A protein surface that mixes oily side chains with charged ones poses a chemical problem: a binder has to shield the first kind from water without stranding the second. Our site, on DNA polymerase III subunit delta from Staphylococcus, was such a surface, and the candidate was a 63-residue helical minibinder. All the structures and binding effects here were computed, not measured in a laboratory.

The target sequence: MSNHIFTVYGEVPELVEKKTKEIVNDYLGQEIDDFNYVKYNLYESDLTPIIEETLTMPYFSDKKAIVVKNSYVFTGEKFSKDVKHNSDELIKFLEKYDGENLIIFEVYQSKLDERKKLTKTLKKNAQLKKIEQMSEKELKHWIKNTLNNNYKDIK

The starting binder: NKRKFIKIAINILQAEIYDALEKLEKAKDEEDKEKYIEALEELLDELDKISEKLEKAEEEEEQ

Computed backbone of the complex, before any changes:
Amino acid sequence: MSNHIFTVYGEVPELVEKKTKEIVNDYLGQEIDDFNYVKYNLYESDLTPIIEETLTMPYFSDKKAIVVKNSYVFTGEKFSKDVKHNSDELIKFLEKYDGENLIIFEVYQSKLDERKKLTKTLKKNAQLKKIEQMSEKELKHWIKNTLNNNYKDIK
Amino acid sequence: NKRKFIKIAINILQAEIYDALEKLEKAKDEEDKEKYIEALEELLDELDKISEKLEKAEEEEEQ
Repeated sequence: MSNHIFTVYGEVPELVEKKTKEIVNDYLGQEIDDFNYVKYNLYESDLTPIIEETLTMPYFSDKKAIVVKNSYVFTGEKFSKDVKHNSDELIKFLEKYDGENLIIFEVYQSKLDERKKLTKTLKKNAQLKKIEQMSEKELKHWIKNTLNNNYKDIK
Repeated sequence: NKRKFIKIAINILQAEIYDALEKLEKAKDEEDKEKYIEALEELLDELDKISEKLEKAEEEEEQ
């Protein structure tokens, strides 16, 4: 298991992205810039260049974080024929990666496809962060309780 | 359609609420706490309004 491979997944993309940013900021310990932060989108990019980027140590920074948006390959989602991803390449990467660069896969579903070897490999080698979504009723309750608890502490 | 756009808006609002709740929990001075409390009050009002819009949109689709 690596402490540099993360998967953040959940139904609300904005919450997934928020958690990703927290992990990146904690890892970098400094401001994000063009040298220490790279984003990819699996609807647009092949896995090969993403893996190559992750294996390449940063030249102009101390640390580098790679975020892979729309990592649907870990779900049952099927996508356009124009971008075909090699699962075997990613499986090998996940099993062997021991570098210092941070890589985070963002999945905008709360359910991963447990039948896939790729997903099983991910679960063995990455830290998984599931983003739970409260119902609107539960969220209202949480807000109201928080306000009540803090109303007496304001001033 | 209306229902789909309302659900997208709800997701955005939920993310803002989670952010405000977390910042309030981590706030160290009273000025920051007060700011996030005010933001949460506004977000709660918005959540109530958009929840009503969603209920209306769902009823319209059932008919």

Each round mutated the best design so far, which we'll call the parent.

## Round 1

A15F+I37L+E41L+L47I was predicted to be binding-neutral. Neither the starting binder nor this variant could be placed reliably on the target, so there were no contacts to compare. The parent stayed.

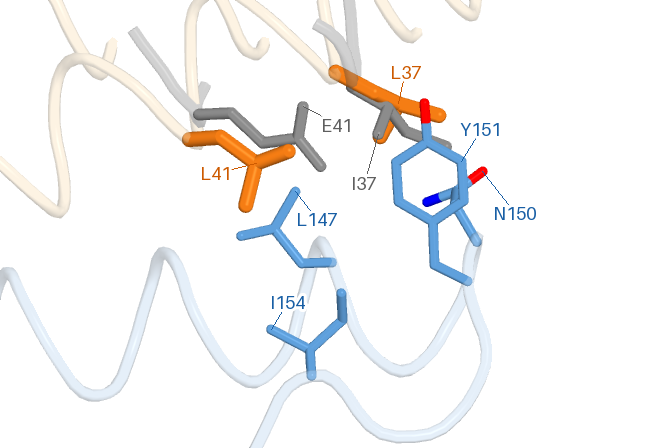
I37L and E41L near the target's Leu147 and Tyr151, with old side chains gray, new ones orange and target residues blue. Throughout, dashed lines are the polar contacts of just the one model drawn; the text follows the consensus of the predictions, so the two can differ.

## Round 2

Checked in silico, Q14L looked like a wash. Swapping an amide for a hydrocarbon on the first helix left the binding position just as uncertain, and the mutation was dropped.

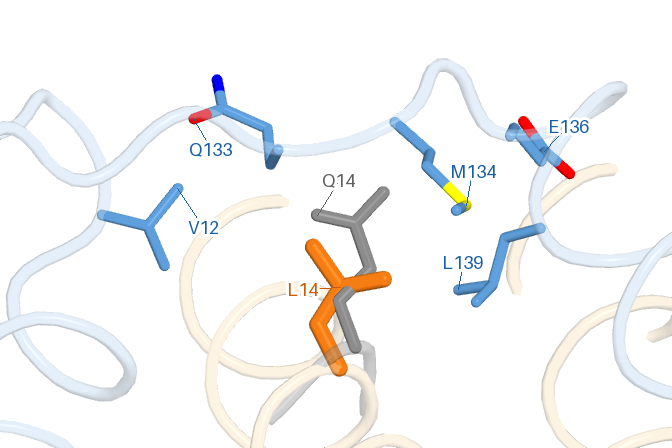
Q14L near the target's Gln133, Met134 and Leu139.

## Round 3

Relative to the parent, E30Y made the predicted interaction stronger, and it was kept. The model now placed the binder with confidence, although Tyr30, on the second helix, only grazed the target's Asp153. Removing a negative charge near that acid may have helped.

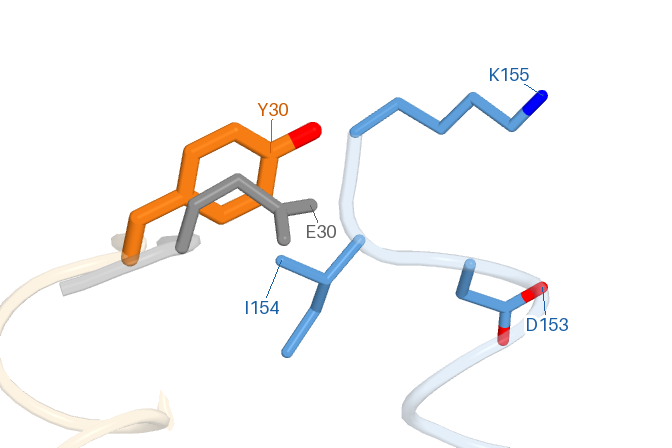
E30Y near the target's Asp153, Ile154 and Lys155.

## Round 4

Benchmarked against the parent, E16V+L24I ranked far lower for predicted binding. Glu16 had made no lasting contact, while Leu24 had rested against the target's Asn150; the variant had no dependable placement. Both new residues were beta-branched, which might have weakened the first helix.

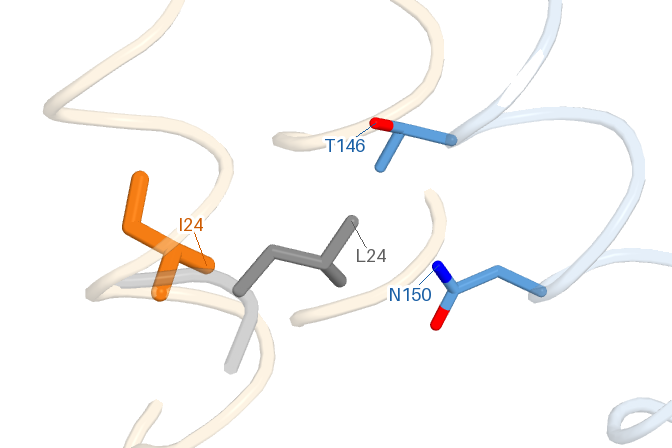
L24I, laid onto the parent's pose, near the target's Thr146 and Asn150.

## Round 5

The takeaway for K33Q was that predicted binding improved, so it joined the parent. Lys33 had made no stable contact, and Gln33 just brushed the target's Tyr151 and Ile154. The binder's Leu24 moved from Asn150 to Tyr151, while its Leu44 lost Ile143. A neutral side chain perhaps suited this hydrophobic corner better.

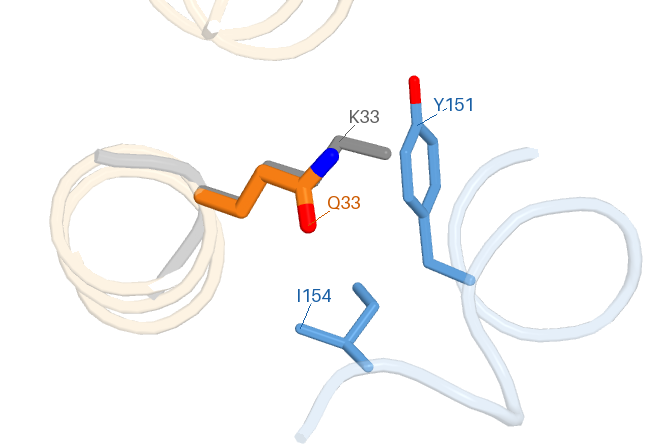
K33Q near the target's Tyr151 and Ile154, with the old binder laid onto the new pose.

## Round 6

N11E was a predicted loss for binding. Asn11 had leaned on the target's Val12 and hydrogen-bonded to Gln133. Glutamate touched both but lacked the bond, perhaps because it could not donate one. The binder's Ile50 also lost Glu136.

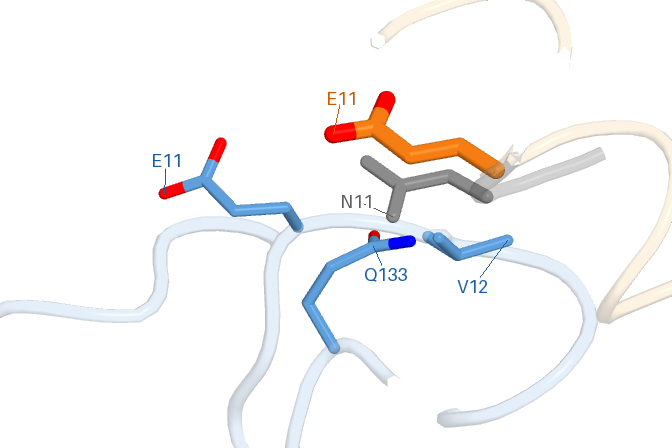
N11E near the target's Glu11, Val12 and Gln133.

## Round 7

In silico, I17V+Y18H looked like an upgrade, and both mutations were carried forward. Val17 kept isoleucine's contacts with the target's Leu139, Trp142 and Ile143. His18 kept tyrosine's with Leu15 and Lys18, but gave up Trp142. The binder's Asn11 gained a hydrogen bond to the target's Glu11 backbone. Smaller side chains may have seated the helix better, though neither could be credited alone.

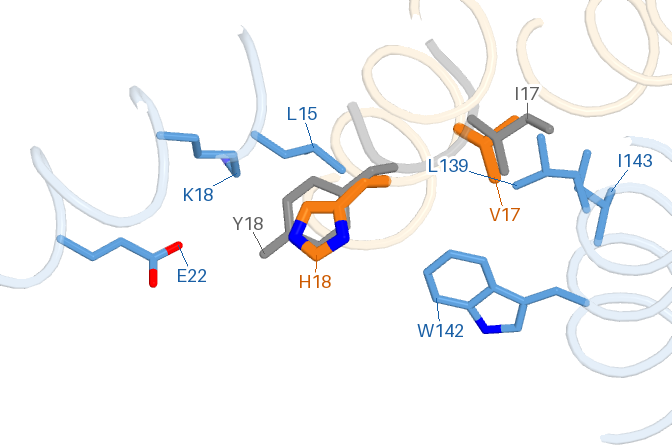
I17V and Y18H near the target's Leu15, Lys18, Leu139, Trp142 and Ile143.

## Round 8

Compared with the parent, I12R+D19N+S51G+E55R strengthened the modelled interaction, and all four were kept. Arg12 lost isoleucine's faint touch on the target's Glu14. Asn19 hydrogen-bonded to that glutamate, where aspartate had only skimmed Lys18. Gly51 gave up serine's hydrogen bonds to Glu136 and Lys140. Arg55, replacing a glutamate with no regular partner, formed a salt bridge with Glu136, despite the like charge of Lys137 nearby.

The binder's Ile50 and Leu54 also stopped packing against Glu136. Better pairing with the target's acids plausibly outweighed these losses.

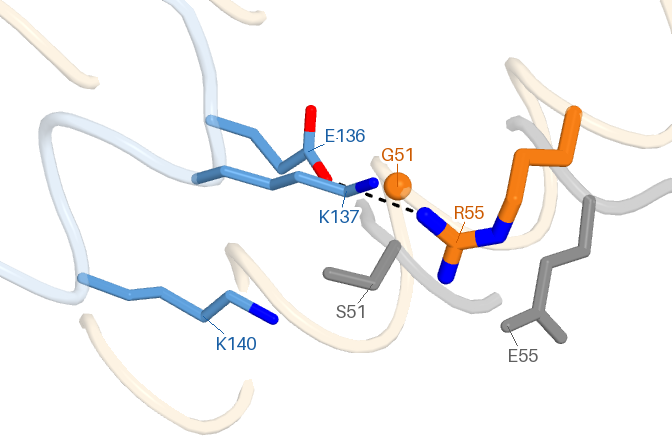
S51G and E55R near the target's Glu136, Lys137 and Lys140.

## Round 9

Against the parent, V17A+L54T ranked lower for predicted binding. Val17 had covered the target's Leu139, Trp142 and Ile143, but alanine reached only Ile143. Thr54 lost leucine's marginal contact with Glu136, and the binder's Ile37 lost Leu147. Thinner hydrophobic packing seemed the likelier cause, though the mutations came together.

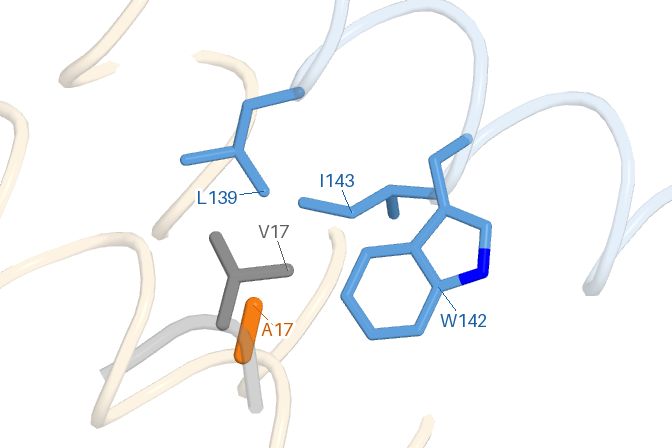
V17A near the target's Leu139, Trp142 and Ile143.

## Round 10

With Q14M, predicted binding deteriorated. Methionine kept glutamine's packing against the target's Leu15, Met134 and Leu139, but lost Gln133 and the hydrogen bonds to the backbone of Glu132 and Met134. That loop apparently needed an amide to satisfy its exposed backbone.

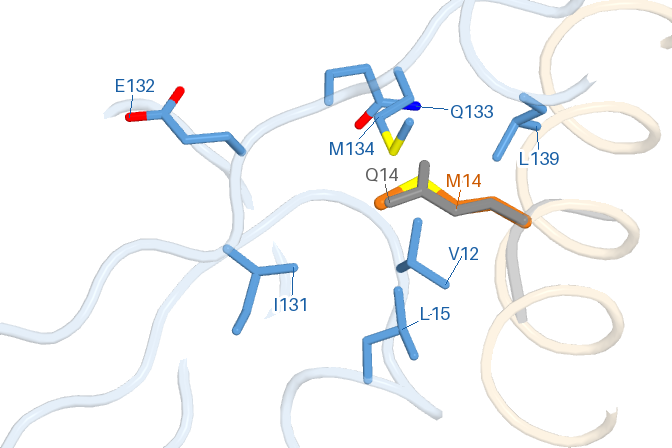
Q14M near the target's Leu15, Glu132, Gln133, Met134 and Leu139.

## Round 11

I37S+L44A+D48N+R55L was a large predicted loss for binding. In the parent, Ile37 had lain against the target's Leu147, Tyr151 and Ile154, and Leu44 against Lys140, Ile143 and Lys144. Asp48 and Arg55 had formed salt bridges with Lys140 and Glu136, respectively. With bulk and charge stripped from the second helix together, no reliable pose remained, and no single mutation could be blamed.

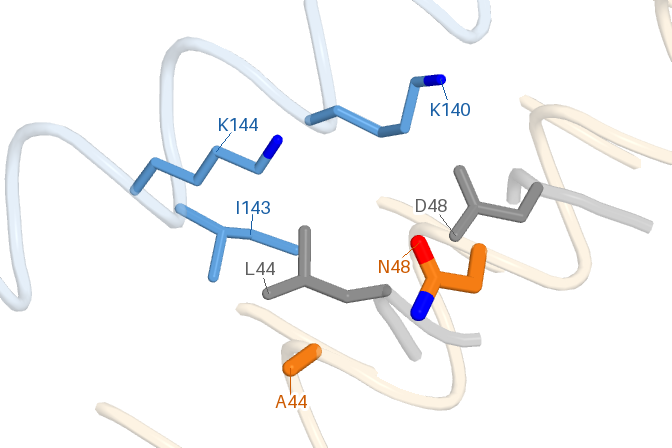
L44A and D48N, laid onto the parent's pose, near the target's Lys140, Ile143 and Lys144.

## Round 12

Checked computationally, L24F looked like a downgrade. Leucine had nestled against the target's Tyr151, whereas phenylalanine lay on Thr146, Leu147 and Asn150. The binder's Glu25 picked up Thr146, but its Ile37 lost Ile154. The larger ring may have pushed this end of the binder out of register.

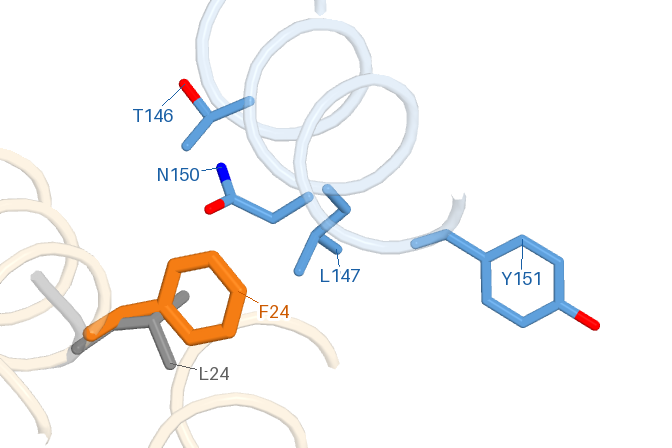
L24F near the target's Thr146, Leu147, Asn150 and Tyr151.

## Round 13

Relative to the parent, L47E made the predicted interaction much weaker. Leu47 had sat against the target's Glu136, Leu139 and Lys140, and the variant could not be placed with confidence. Burying a carboxylate beside a leucine and another acid was probably too costly, even with a lysine close by.

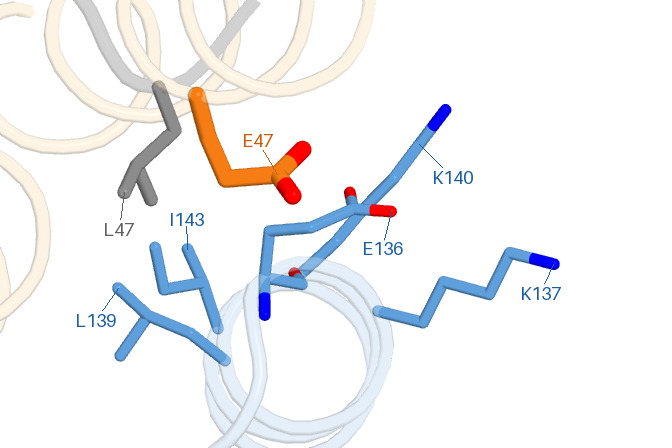
L47E near the target's Glu136, Leu139 and Lys140.

## Round 14

Benchmarked against the parent, L24F+Q33F ranked far lower for computed binding. Phe24 again left the target's Tyr151 for Thr146, Leu147 and Asn150. Phe33 pressed on Ile154, replacing glutamine's light touch there and on Tyr151, and the binder's Ile37 lost Ile154.

Farther off, the binder's Gln14 traded Leu15 for Val12 and lost its bond to the Glu132 backbone. The drop exceeded that of L24F alone, suggesting that the second ring added to the disturbance.

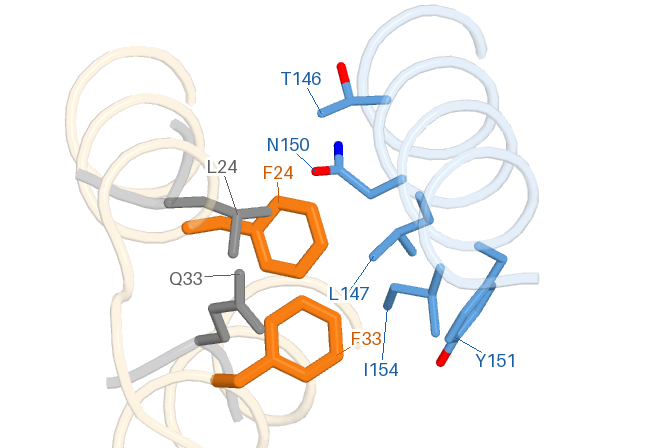
L24F and Q33F near the target's Thr146, Leu147, Asn150, Tyr151 and Ile154.

## Round 15

The takeaway for V17G was that predicted binding deteriorated sharply. Of valine's partners on the target, Leu139, Trp142 and Ile143, glycine kept only a trace of Trp142, and the binder's Ile37 lost Leu147. This probably left a hydrophobic hollow unfilled, and may also have loosened the helix.

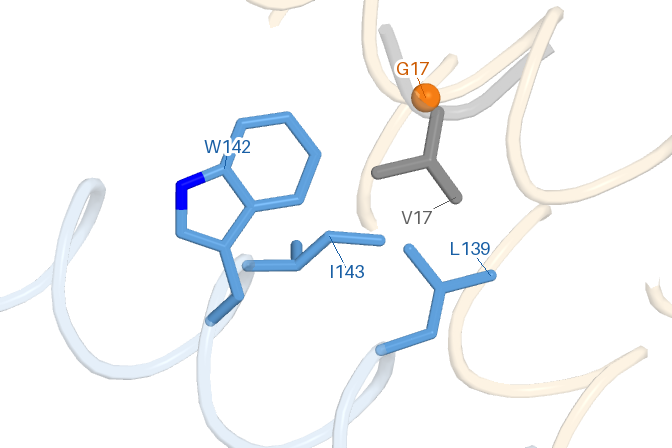
V17G near the target's Leu139, Trp142 and Ile143.

## Round 16

L40W+R55W was a heavy predicted loss for binding. Leu40 had packed against the target's Ile143, and Arg55 had paired with Glu136; the variant found no trustworthy position. Crowding at 40, the missing charge at 55, or both could have been responsible.

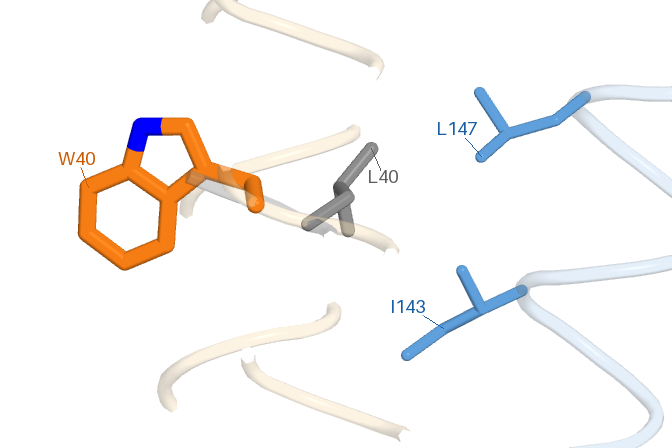
L40W, laid onto the parent's pose, near the target's Ile143 and Leu147.

## Round 17

In silico, L40E looked like a major downgrade. Leucine's contact with the target's Ile143 gave way to an uncertain pose. This time position 40 changed alone, suggesting that the hydrophobic surface opposite it could not accommodate a charge.

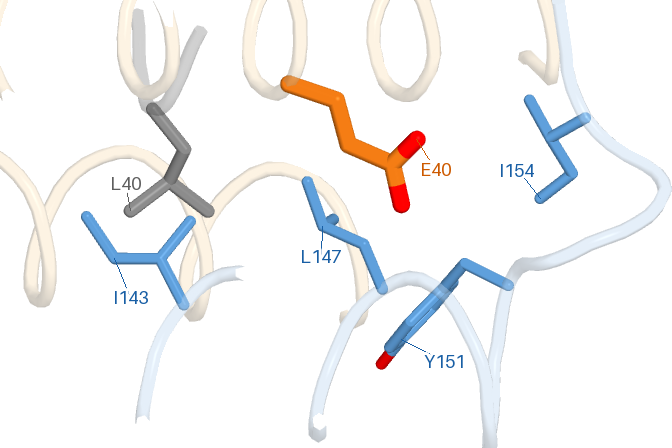
L40E, laid onto the parent's pose, near the target's Ile143, Leu147 and Tyr151.

## Round 18

Relative to the parent, H18S+L44A left the predicted interaction about the same, and it was not adopted. His18 by now touched the target's Leu15 and Trp142; serine kept only Trp142. Ala44 kept Ile143 but lost leucine's contacts with Lys140 and Lys144, while the binder's Asp48 gained packing against Lys140. Bulk at these positions seemed dispensable, at least in combination.

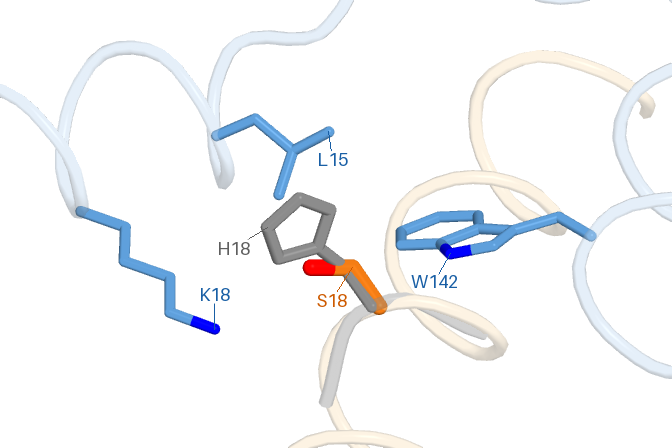
H18S near the target's Leu15, Lys18 and Trp142.

## Round 19

Against the parent, H18D ranked higher for predicted binding, and it was kept. Aspartate preserved histidine's contacts with the target's Leu15 and Trp142 and added a salt bridge to the target's Lys18. That charge pairing probably explained the gain.

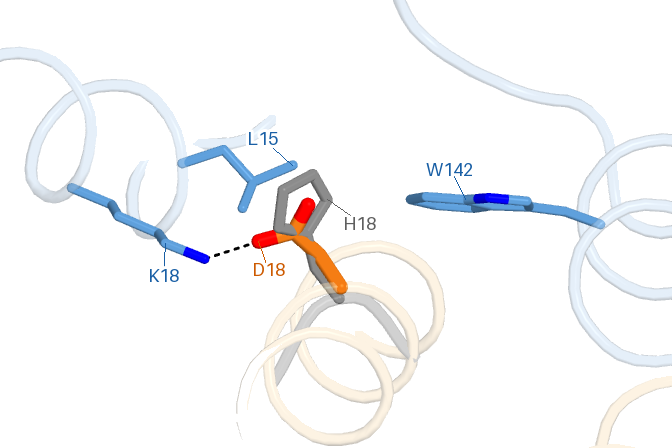
H18D near the target's Leu15, Lys18 and Trp142.

## The design and the site

That variant was the best overall, with a confidently modelled interface and far better predicted binding than the start. It carried I12R+I17V+Y18D+D19N+E30Y+K33Q+S51G+E55R.

The final sequence: NKRKFIKIAINRLQAEVDNALEKLEKAKDYEDQEKYIEALEELLDELDKIGEKLRKAEEEEEQ

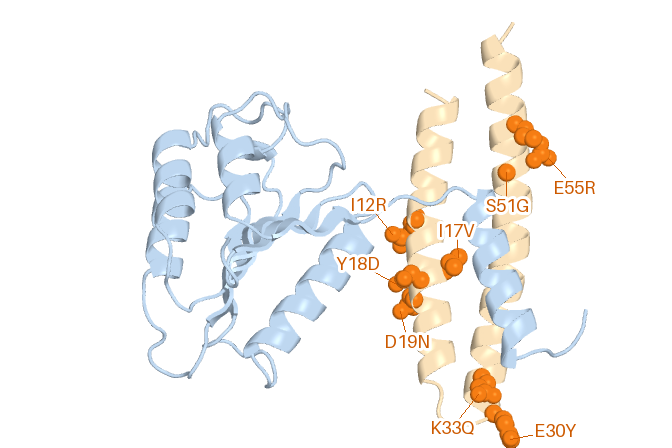
The final complex, with the target pale blue, the binder pale orange and the side chains changed from the start as orange spheres.

The predictions favored a core of medium-sized aliphatic side chains. The binder's Val17, Leu21, Leu40 and Leu47 covered the target helix from Leu139 to Thr146, while Leu24 and Ile37 met Tyr151, alongside a neutral Gln33. Leu44 also sat in the interface but appeared more forgiving.

Around that core, the models favored matched polar groups: an amide at binder position 11 for the target's Gln133, another at 14 for the backbone of Glu132 and Met134, and an acid at 18 for the target's Lys18. The binder's Glu22 also paired with that lysine, and Asp48 with Lys140, though neither was tested alone.

What the predictions disfavored was an acid at binder position 11, 40 or 47, a side chain smaller than valine at 17, phenylalanine at 24, especially with another at 33, and the loss of the hydrogen-bonding amide at 14.